Designing a minibinder against D,D-heptose 1,7-bisphosphate phosphatase

The target is D,D-heptose 1,7-bisphosphate phosphatase from Synechococcales, and the sequence shown may be one domain of it.

Target: MNRALFLDRDGVINEDYGYVHKIEDFHFREEIFDVCRAAQKARMKIVVVTNQAGIGRGYYSHEDFRRVTSYMLNRFCLLDITINRIYHCPFHPIHGVGAYKKDSFCRKPKPGMLVQACNELDLNPRSSIMIGNNDSDHAAAIATGILSYIDARQADWHIKAIGAIHEQNILGKSCFRYS

Starting binder, 63 residues: MKKIEELSPDFIKYLKSLAKTPFEGSIFLFFGGELFFVYIERKGDKATIKVKDENDNLYELKV

The predicted pose of the binder on its target:
């Protein structure tokens, strides 16, 4: 089974100004790039999982999201970083318009996007890491069985993330360091 | 809108496998070196998958 670094988008990859859907408002949190490089060196898959209820609310379109995502992916590509999958959920159970008004299993804190990624990429959630900036991200990780969660709201989150990527086997190593 | 058969057979196989999962929403993925945007919505047992390739061509698969 593979390991993954699961990333929320807003507040992890980019600064979260609310409903970010324009390229001019998409500002990278630069610390993410070293975290992703560490994950690639550890042969982890990199998977983005993002609630995009602004689409369901009618604030912006799937095409707006597609354009911003292409912009984001170009920057990662130029830095030789591969994002293996990006999942987004446009639904909202209360504020979605028409068909977007849905209590979807795919909307965090529910685990649907993470479960889909695990199935598609043959991921072990117990050896995977999630980075998020909202309680819904943490709850989605728990519901998926992901044991390692990093809160991107902390000042040193990127250092903790890199440490977690390297420390996945440290519990076993700490118990058997004489080996 | 282009015909679904213009996509590679392996990619069509992937889309059909996606239709058998409970997932709904969107996936960005590279397939054969090309970036695809895949959107799946469900009504009961039926799934509609919409695909946009990097040249803005649209495809639809109903399962």
């Amino acid at each position: 089974m593979n390991r993954a670094l699961f990333l929320d988008r807003d507040g992890v990859i980019n600064e979260d100004y609310g409903y970010v859907h324009k390229i001019e408002d998409f500002h990278f949190r630069e610390e993410i790039f070293d975290v992703c490089r560490a994950a690639q060196k550890a042969r982890m898959k990199i998977v983005v999982v993002t609630n995009q209820a602004g689409i369901g609310r009618g604030y912006y379109s799937h095409e707006d999201f597609r354009r911003v995502t292409s912009y984001m992916l170009n920057r990662f590509c130029l830095l030789d970083i591969t994002i293996n999958r990006i999942y987004h959920c446009p639904f909202h159970p209360i504020h979605g318009v028409g068909a977007y008004k849905k209590d979807s299993f795919c909307r965090k804190p529910k685990p649907g996007m993470l479960v889909q990624a695990c199935n598609e990429l043959d991921l072990n959630p117990r050896s995977s890491i999630m980075i998020g900036n909202n309680d819904s991200d943490h709850a989605a990780a728990i519901a998926t069985g992901i044991l390692s969660y990093i809160d991107a709201r902390q000042a040193d989150w990127h250092i903790k993330a890199i440490g977690a990527i390297h420390e996945q086997n440290i519990l076993g190593k700490s118990c058997f360091r004489y080996s | 809108m282009k015909k679904i058969e213009e996509l590679s057979p392996d990619f069509i196989k992937y889309l059909k496998s996606l239709a058998k999962t409970p997932f709904e929403g969107s996936i960005f993925l590279f397939f054969g070196g090309e970036l695809f945007f895949v959107y799946i919505e469900r009504k009961g047992d039926k799934a509609t998958i919409k695909v946009k390739d990097e040249n803005d061509n649209l495809y639809e698969l109903k399962v």

The site centres on a target strand, R85 to H88, flanked by helices carrying H62 to L73 and M113 to E120, and by loops carrying F91, K102 and C106. Every structure here is a computed model, and every binding outcome is a prediction drawn from such models. Each candidate makes one binder mutation in the reference, the best design so far.

1. What does R42I do in the binder's second strand? R42 only grazes target K102. Prediction: affinity is lower. The isoleucine is just as marginal a contact, while binder E24 loses its hydrogen bond to target S104. That bond comes and goes in other candidates, so the contacts give no clear explanation.

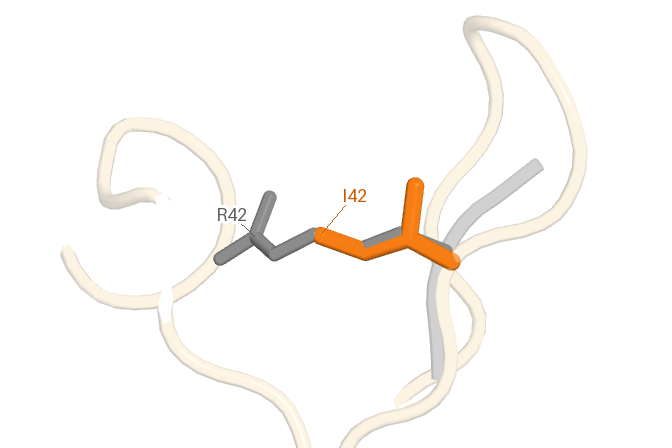
Close-up of R42I, with the old side chain gray and the new one orange; target residues, blue in these views, are too distant to be drawn. The close-ups each come from a single predicted structure, whose polar contacts are dashed; some don't hold up in repeat predictions, and the text doesn't count them.

2. How does L35T fare in the same strand? L35 rests against target L73. Prediction: the candidate binds more weakly. Threonine makes no lasting contact with the target, probably because it is too short and polar to replace a leucine-to-leucine contact.

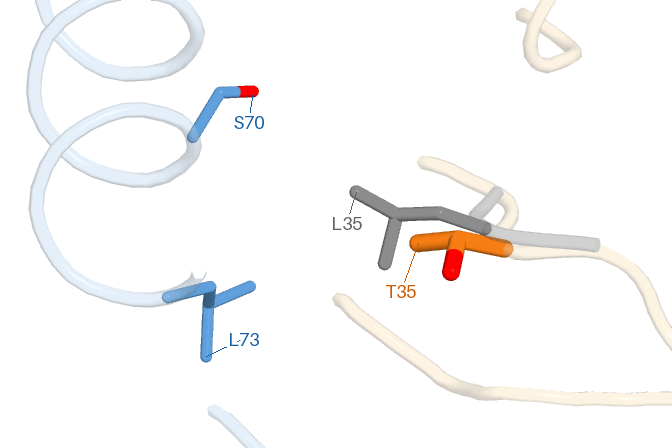
L35T with target S70 and L73.

3. What follows from F23L in the loop before the binder's first strand? The F23 ring lies against target Y87, C106, M113 and Q116. Prediction: affinity is far lower. Leucine retains only Q116, and binder S26 stops packing against target H88. The lost packing may be costly in this reference, with the disturbance at S26 possibly contributing.

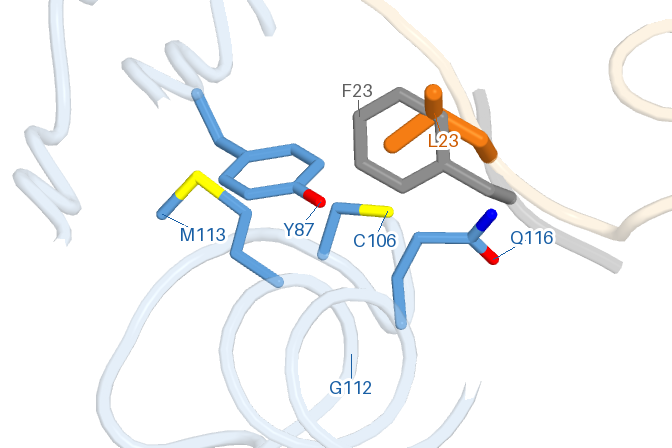
F23L with target Y87, C106, M113 and Q116.

4. What happens when E24Q removes a charge from that loop? E24 touches target F91 and K102, forming a salt bridge with K102 and a hydrogen bond with S104. Prediction: binding is much weaker. Glutamine still touches F91 and hydrogen-bonds to K102, but the salt bridge and S104 bond are gone. Since the two side chains are similar in shape, the negative charge is probably what matters.

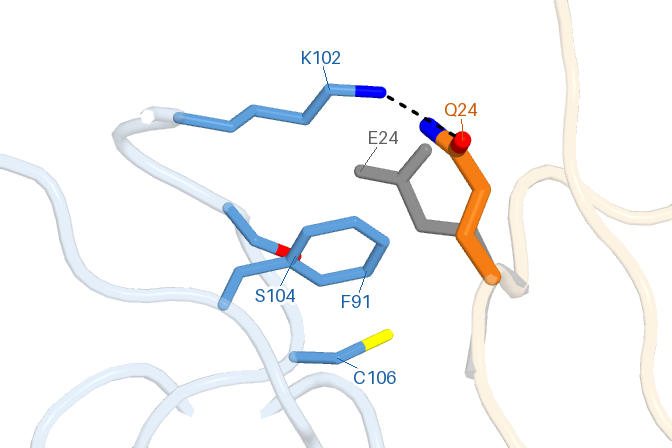
E24Q with target F91, K102 and S104.

5. How does S26W affect the first strand? S26 pairs backbone to backbone with target H88, also touching it and making a further hydrogen bond. Prediction: affinity is much lower. Tryptophan keeps the backbone bond, contacts target H62, H88 and P90, and hydrogen-bonds to H62. However, binder Y39 loses target H62 and binder E24 loses target S104, suggesting that the large ring crowds the interface.

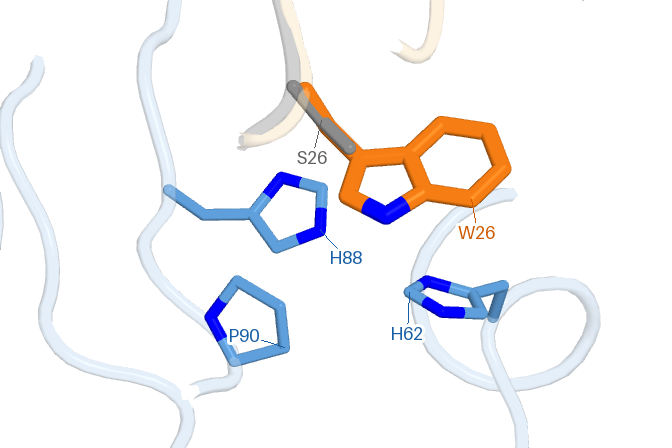
S26W with target H62, H88 and P90.

6. What does F28H do further along this strand? F28 contacts target F65, R66, T69 and I86, and makes a backbone hydrogen bond with I86. Prediction: affinity is about the same, and the reference stays. Histidine preserves all these contacts, and binder K52 adds packing against target E63. A more polar ring appears to serve equally well.

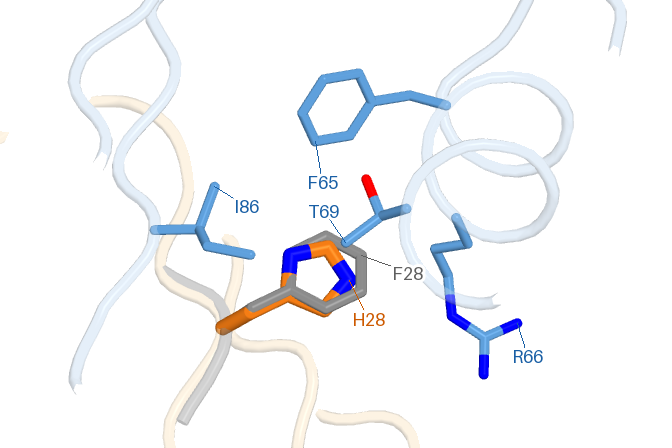
F28H with target F65, R66, T69 and I86.

7. What about F28T, which replaces that same ring between target F65, R66, T69 and I86? Prediction: the candidate binds more tightly and becomes the reference. Threonine keeps only the packing and backbone bond with I86. Binder F30 now reaches target L73, and binder F37 gains target T69 while leaving H88. The bond from binder E24 to target S104 and the salt bridge from binder D56 to target R66 are lost. Threonine suits a strand, and its smaller size may let neighbours settle against the target helix.

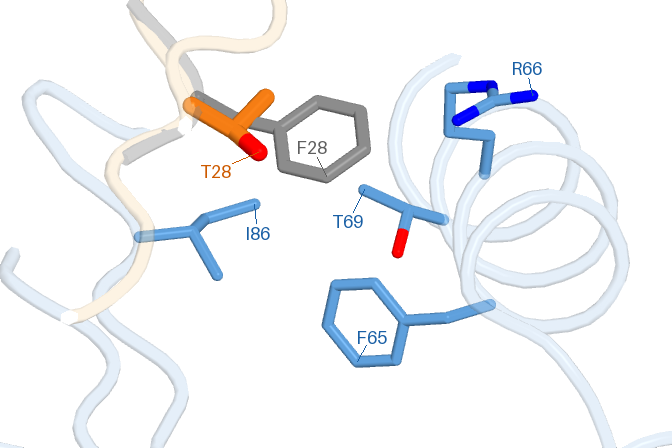
F28T with target F65, R66, T69 and I86.

8. What is the effect of F37Y in the second strand? F37 lies against target R66 and T69. Prediction: affinity is essentially unchanged, so the mutation is not kept. Tyrosine touches only R66, and binder F30 loses target L73. The added hydroxyl finds no hydrogen-bond partner on the target.

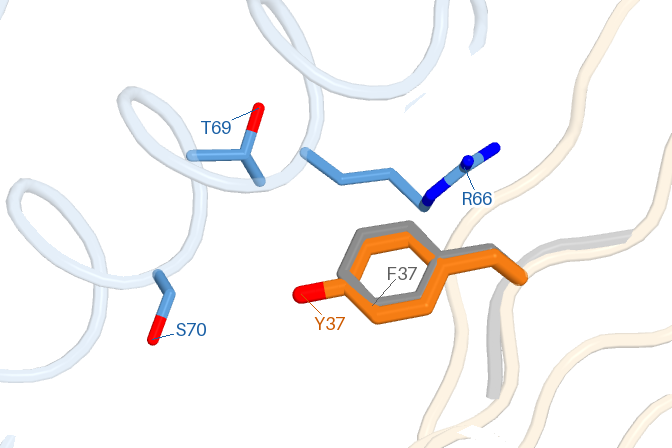
F37Y with target R66, T69 and S70.

9. How does S26K fare where serine touches and hydrogen-bonds to target H88? Prediction: binding is far weaker. The model gives no reliable placement for this candidate, so its contacts cannot be read. As with tryptophan, a big side chain may not fit beside the paired strands.

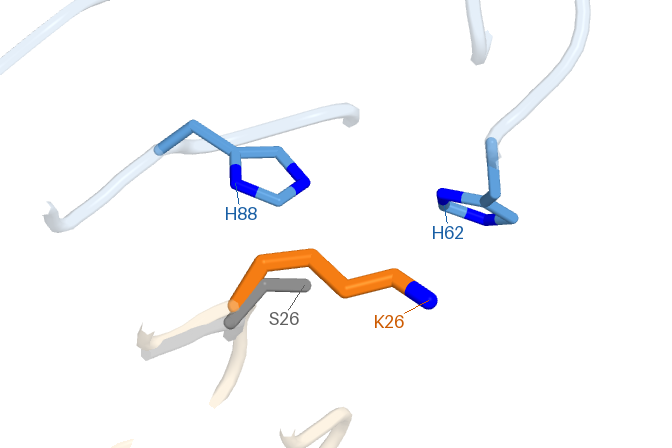
S26K with target H62 and H88.

10. What does L35K do to the leucine's contact with target L73? Prediction: affinity is lower. Lysine leaves L73 and hydrogen-bonds to target S70. Binder E24 regains target S104, while binder F37 loses target T69. Together with L35T, this suggests that the position needs nonpolar packing, which a hydrogen bond does not replace.

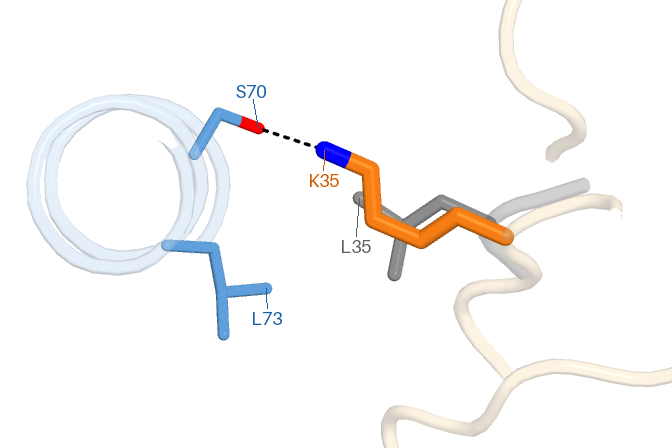
L35K with target S70 and L73.

11. What comes of L29M in the first strand? L29 leans on target R85. Prediction: binding is comparable, and the reference stays. Methionine holds the same contact, while binder E24 regains target S104 and binder F30 loses target L73. Either nonpolar side chain seems able to lie along the arginine.

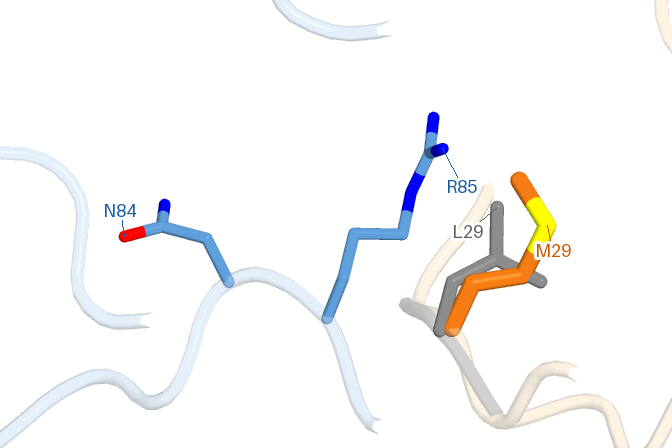
L29M with target N84 and R85.

12. How does I27M fare on the same face of that strand? I27 sits against target Y87. Prediction: the candidate binds more weakly. Methionine still touches Y87, but binder S26 loses its extra hydrogen bond to target H88. Isoleucine branches close to the backbone and may hold the strand in shape better than flexible methionine.

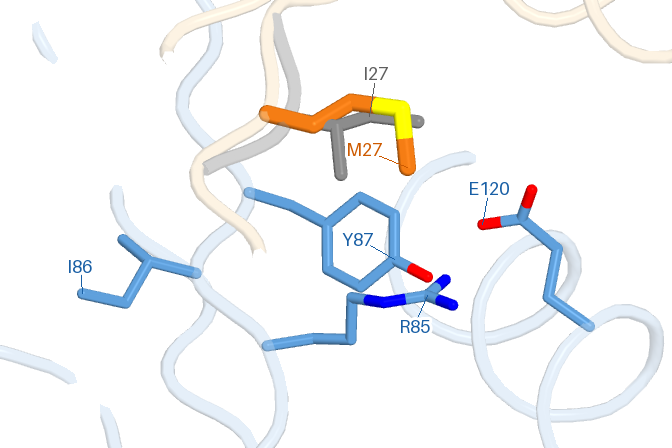
I27M with target R85, I86, Y87 and E120.

13. What does F37W do where phenylalanine meets target R66 and T69? Prediction: affinity holds roughly level, and the mutation is not kept. Tryptophan contacts only R66; binder F30 loses target L73 and binder E24 regains target S104. The larger ring seems tolerated but finds no extra packing.

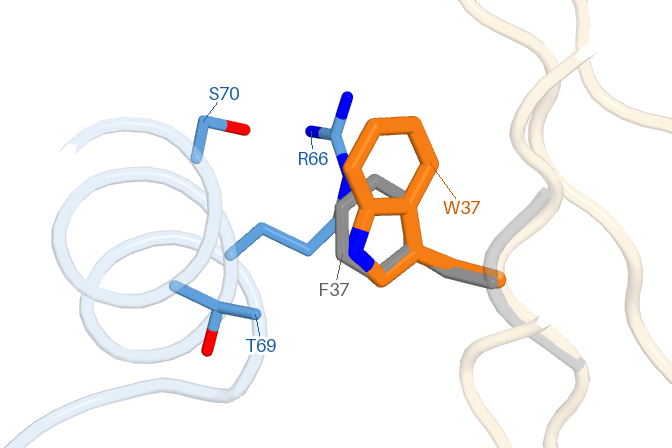
F37W with target R66, T69 and S70.

14. What follows from T21S in the binder's loop? T21 hydrogen-bonds to target Q116. Prediction: binding is about the same, leaving the reference in place. Serine hardly reaches Q116, which suggests that this hydrogen bond contributes little.

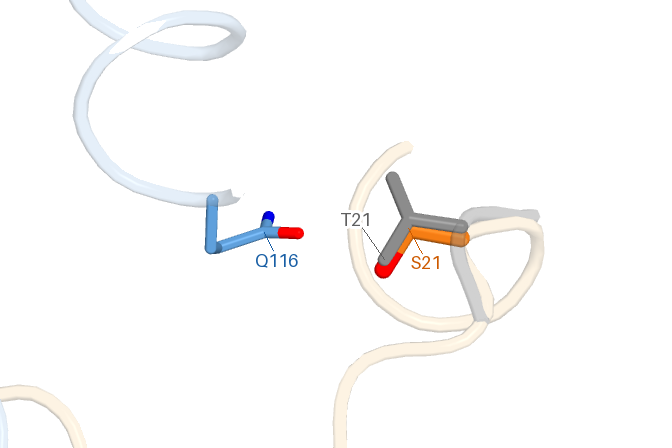
T21S with target Q116.

15. How does F37M, replacing the ring against target R66 and T69, compare? Prediction: affinity is again similar, and the reference stays. Methionine keeps R66 alone, and binder F30 loses target L73. Target R66 gains a backbone hydrogen bond from binder D53 and a salt bridge with binder D56, while binder E24 regains target S104. Position 37 apparently does not require an aromatic ring.

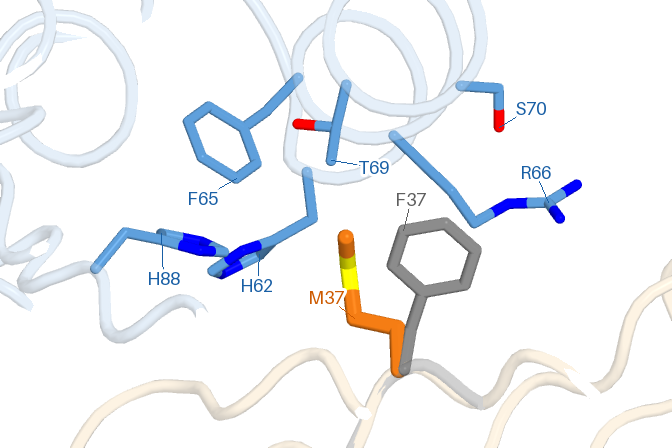
F37M with target H62, F65, R66, T69 and H88.

16. What happens when S26G removes the side chain that meets target H88? Prediction: affinity is higher, and this candidate becomes the reference, carrying T28 with it. Glycine retains just the backbone bond to H88. Binder Y39 gains packing against target P90, and binder E24 recovers target S104. Considered alongside tryptophan and lysine, this suggests that space is tight here and worth more than serine's extra hydrogen bond.

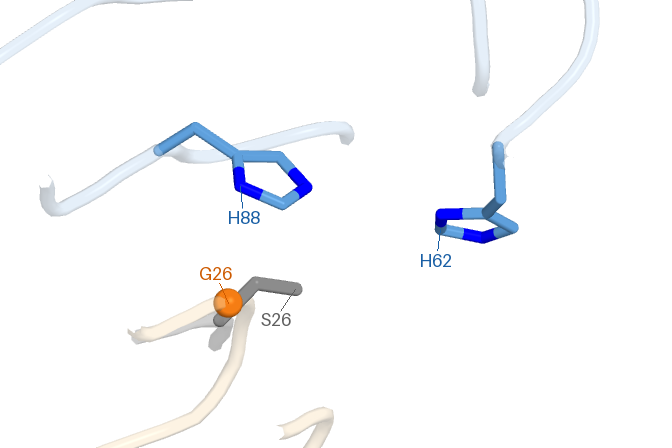
S26G with target H62 and H88.

17. What does F23I do where the ring contacts target Y87, C106, M113 and Q116? Prediction: affinity is little changed, and F23 is retained. Isoleucine keeps only Q116. Binder Y39 trades target P90 for H88, and binder D56 regains its salt bridge with target R66. F23L gives up the same ring contacts with far lower predicted affinity, so those contacts alone cannot explain both results. The different side chain or the reference's T28 and G26 could be responsible.

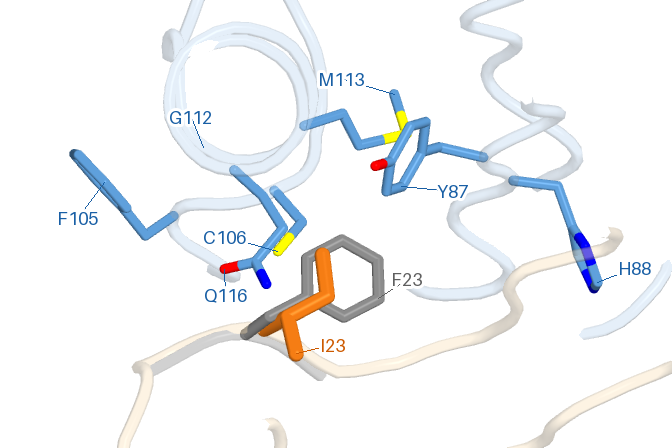
F23I with target Y87, C106, M113 and Q116.

18. What is the effect of D56Q in the fourth strand? D56 sits near target E63, another negative charge. Prediction: binding is about the same, so the mutation is not kept. Glutamine has no persistent target contact, and the repulsion it removes is probably minor.

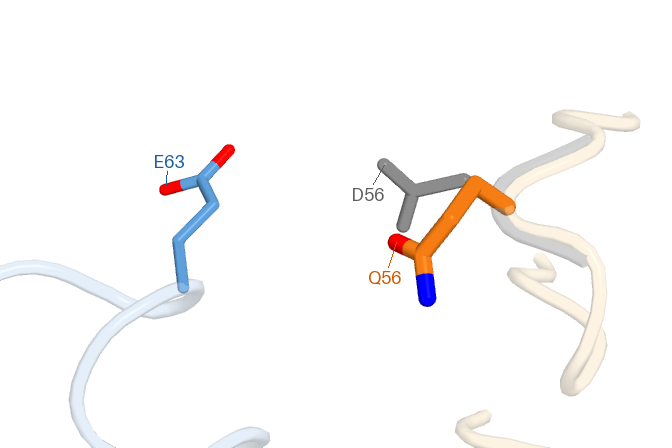
D56Q with target E63.

The best design is candidate 16, which carries F28T and S26G. It is predicted to bind far more tightly than the starting binder, and its interface is modelled with confidence.

Final binder: MKKIEELSPDFIKYLKSLAKTPFEGGITLFFGGELFFVYIERKGDKATIKVKDENDNLYELKV

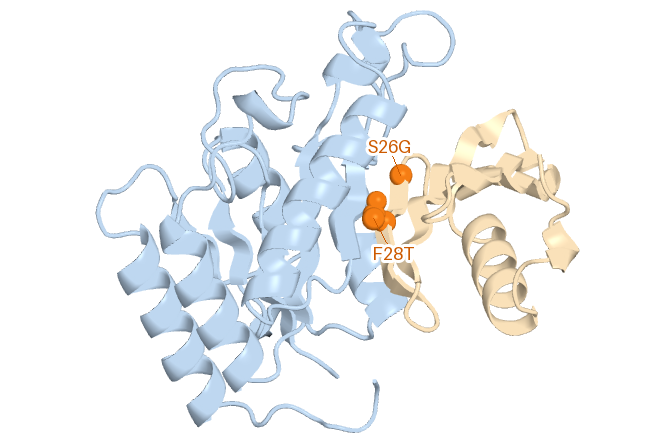
The whole final complex, with the target pale blue, the binder pale orange and the positions changed from the start shown as orange spheres.

The predictions favor a binder strand that pairs with the target backbone at I86 and H88 and carries little bulk at the paired positions: glycine at binder 26 and threonine at 28. Between them, they favor branched isoleucine at 27 against target Y87. On either side, they favor a negative charge at binder 24 for target K102 and nonpolar leucine at 35 for target L73. Phenylalanine at binder 23 gives the broadest contact with the target's Y87, C106 and M113 patch, although isoleucine is tolerated alongside G26 and T28. Binder positions 21, 29, 37 and 56 accept the substitutions tried.

The changes to avoid, by these predictions, are large side chains at binder 26, a neutral residue at 24, polar residues at 35, methionine at 27 and, at least in the starting design, leucine at 23 and isoleucine at 42.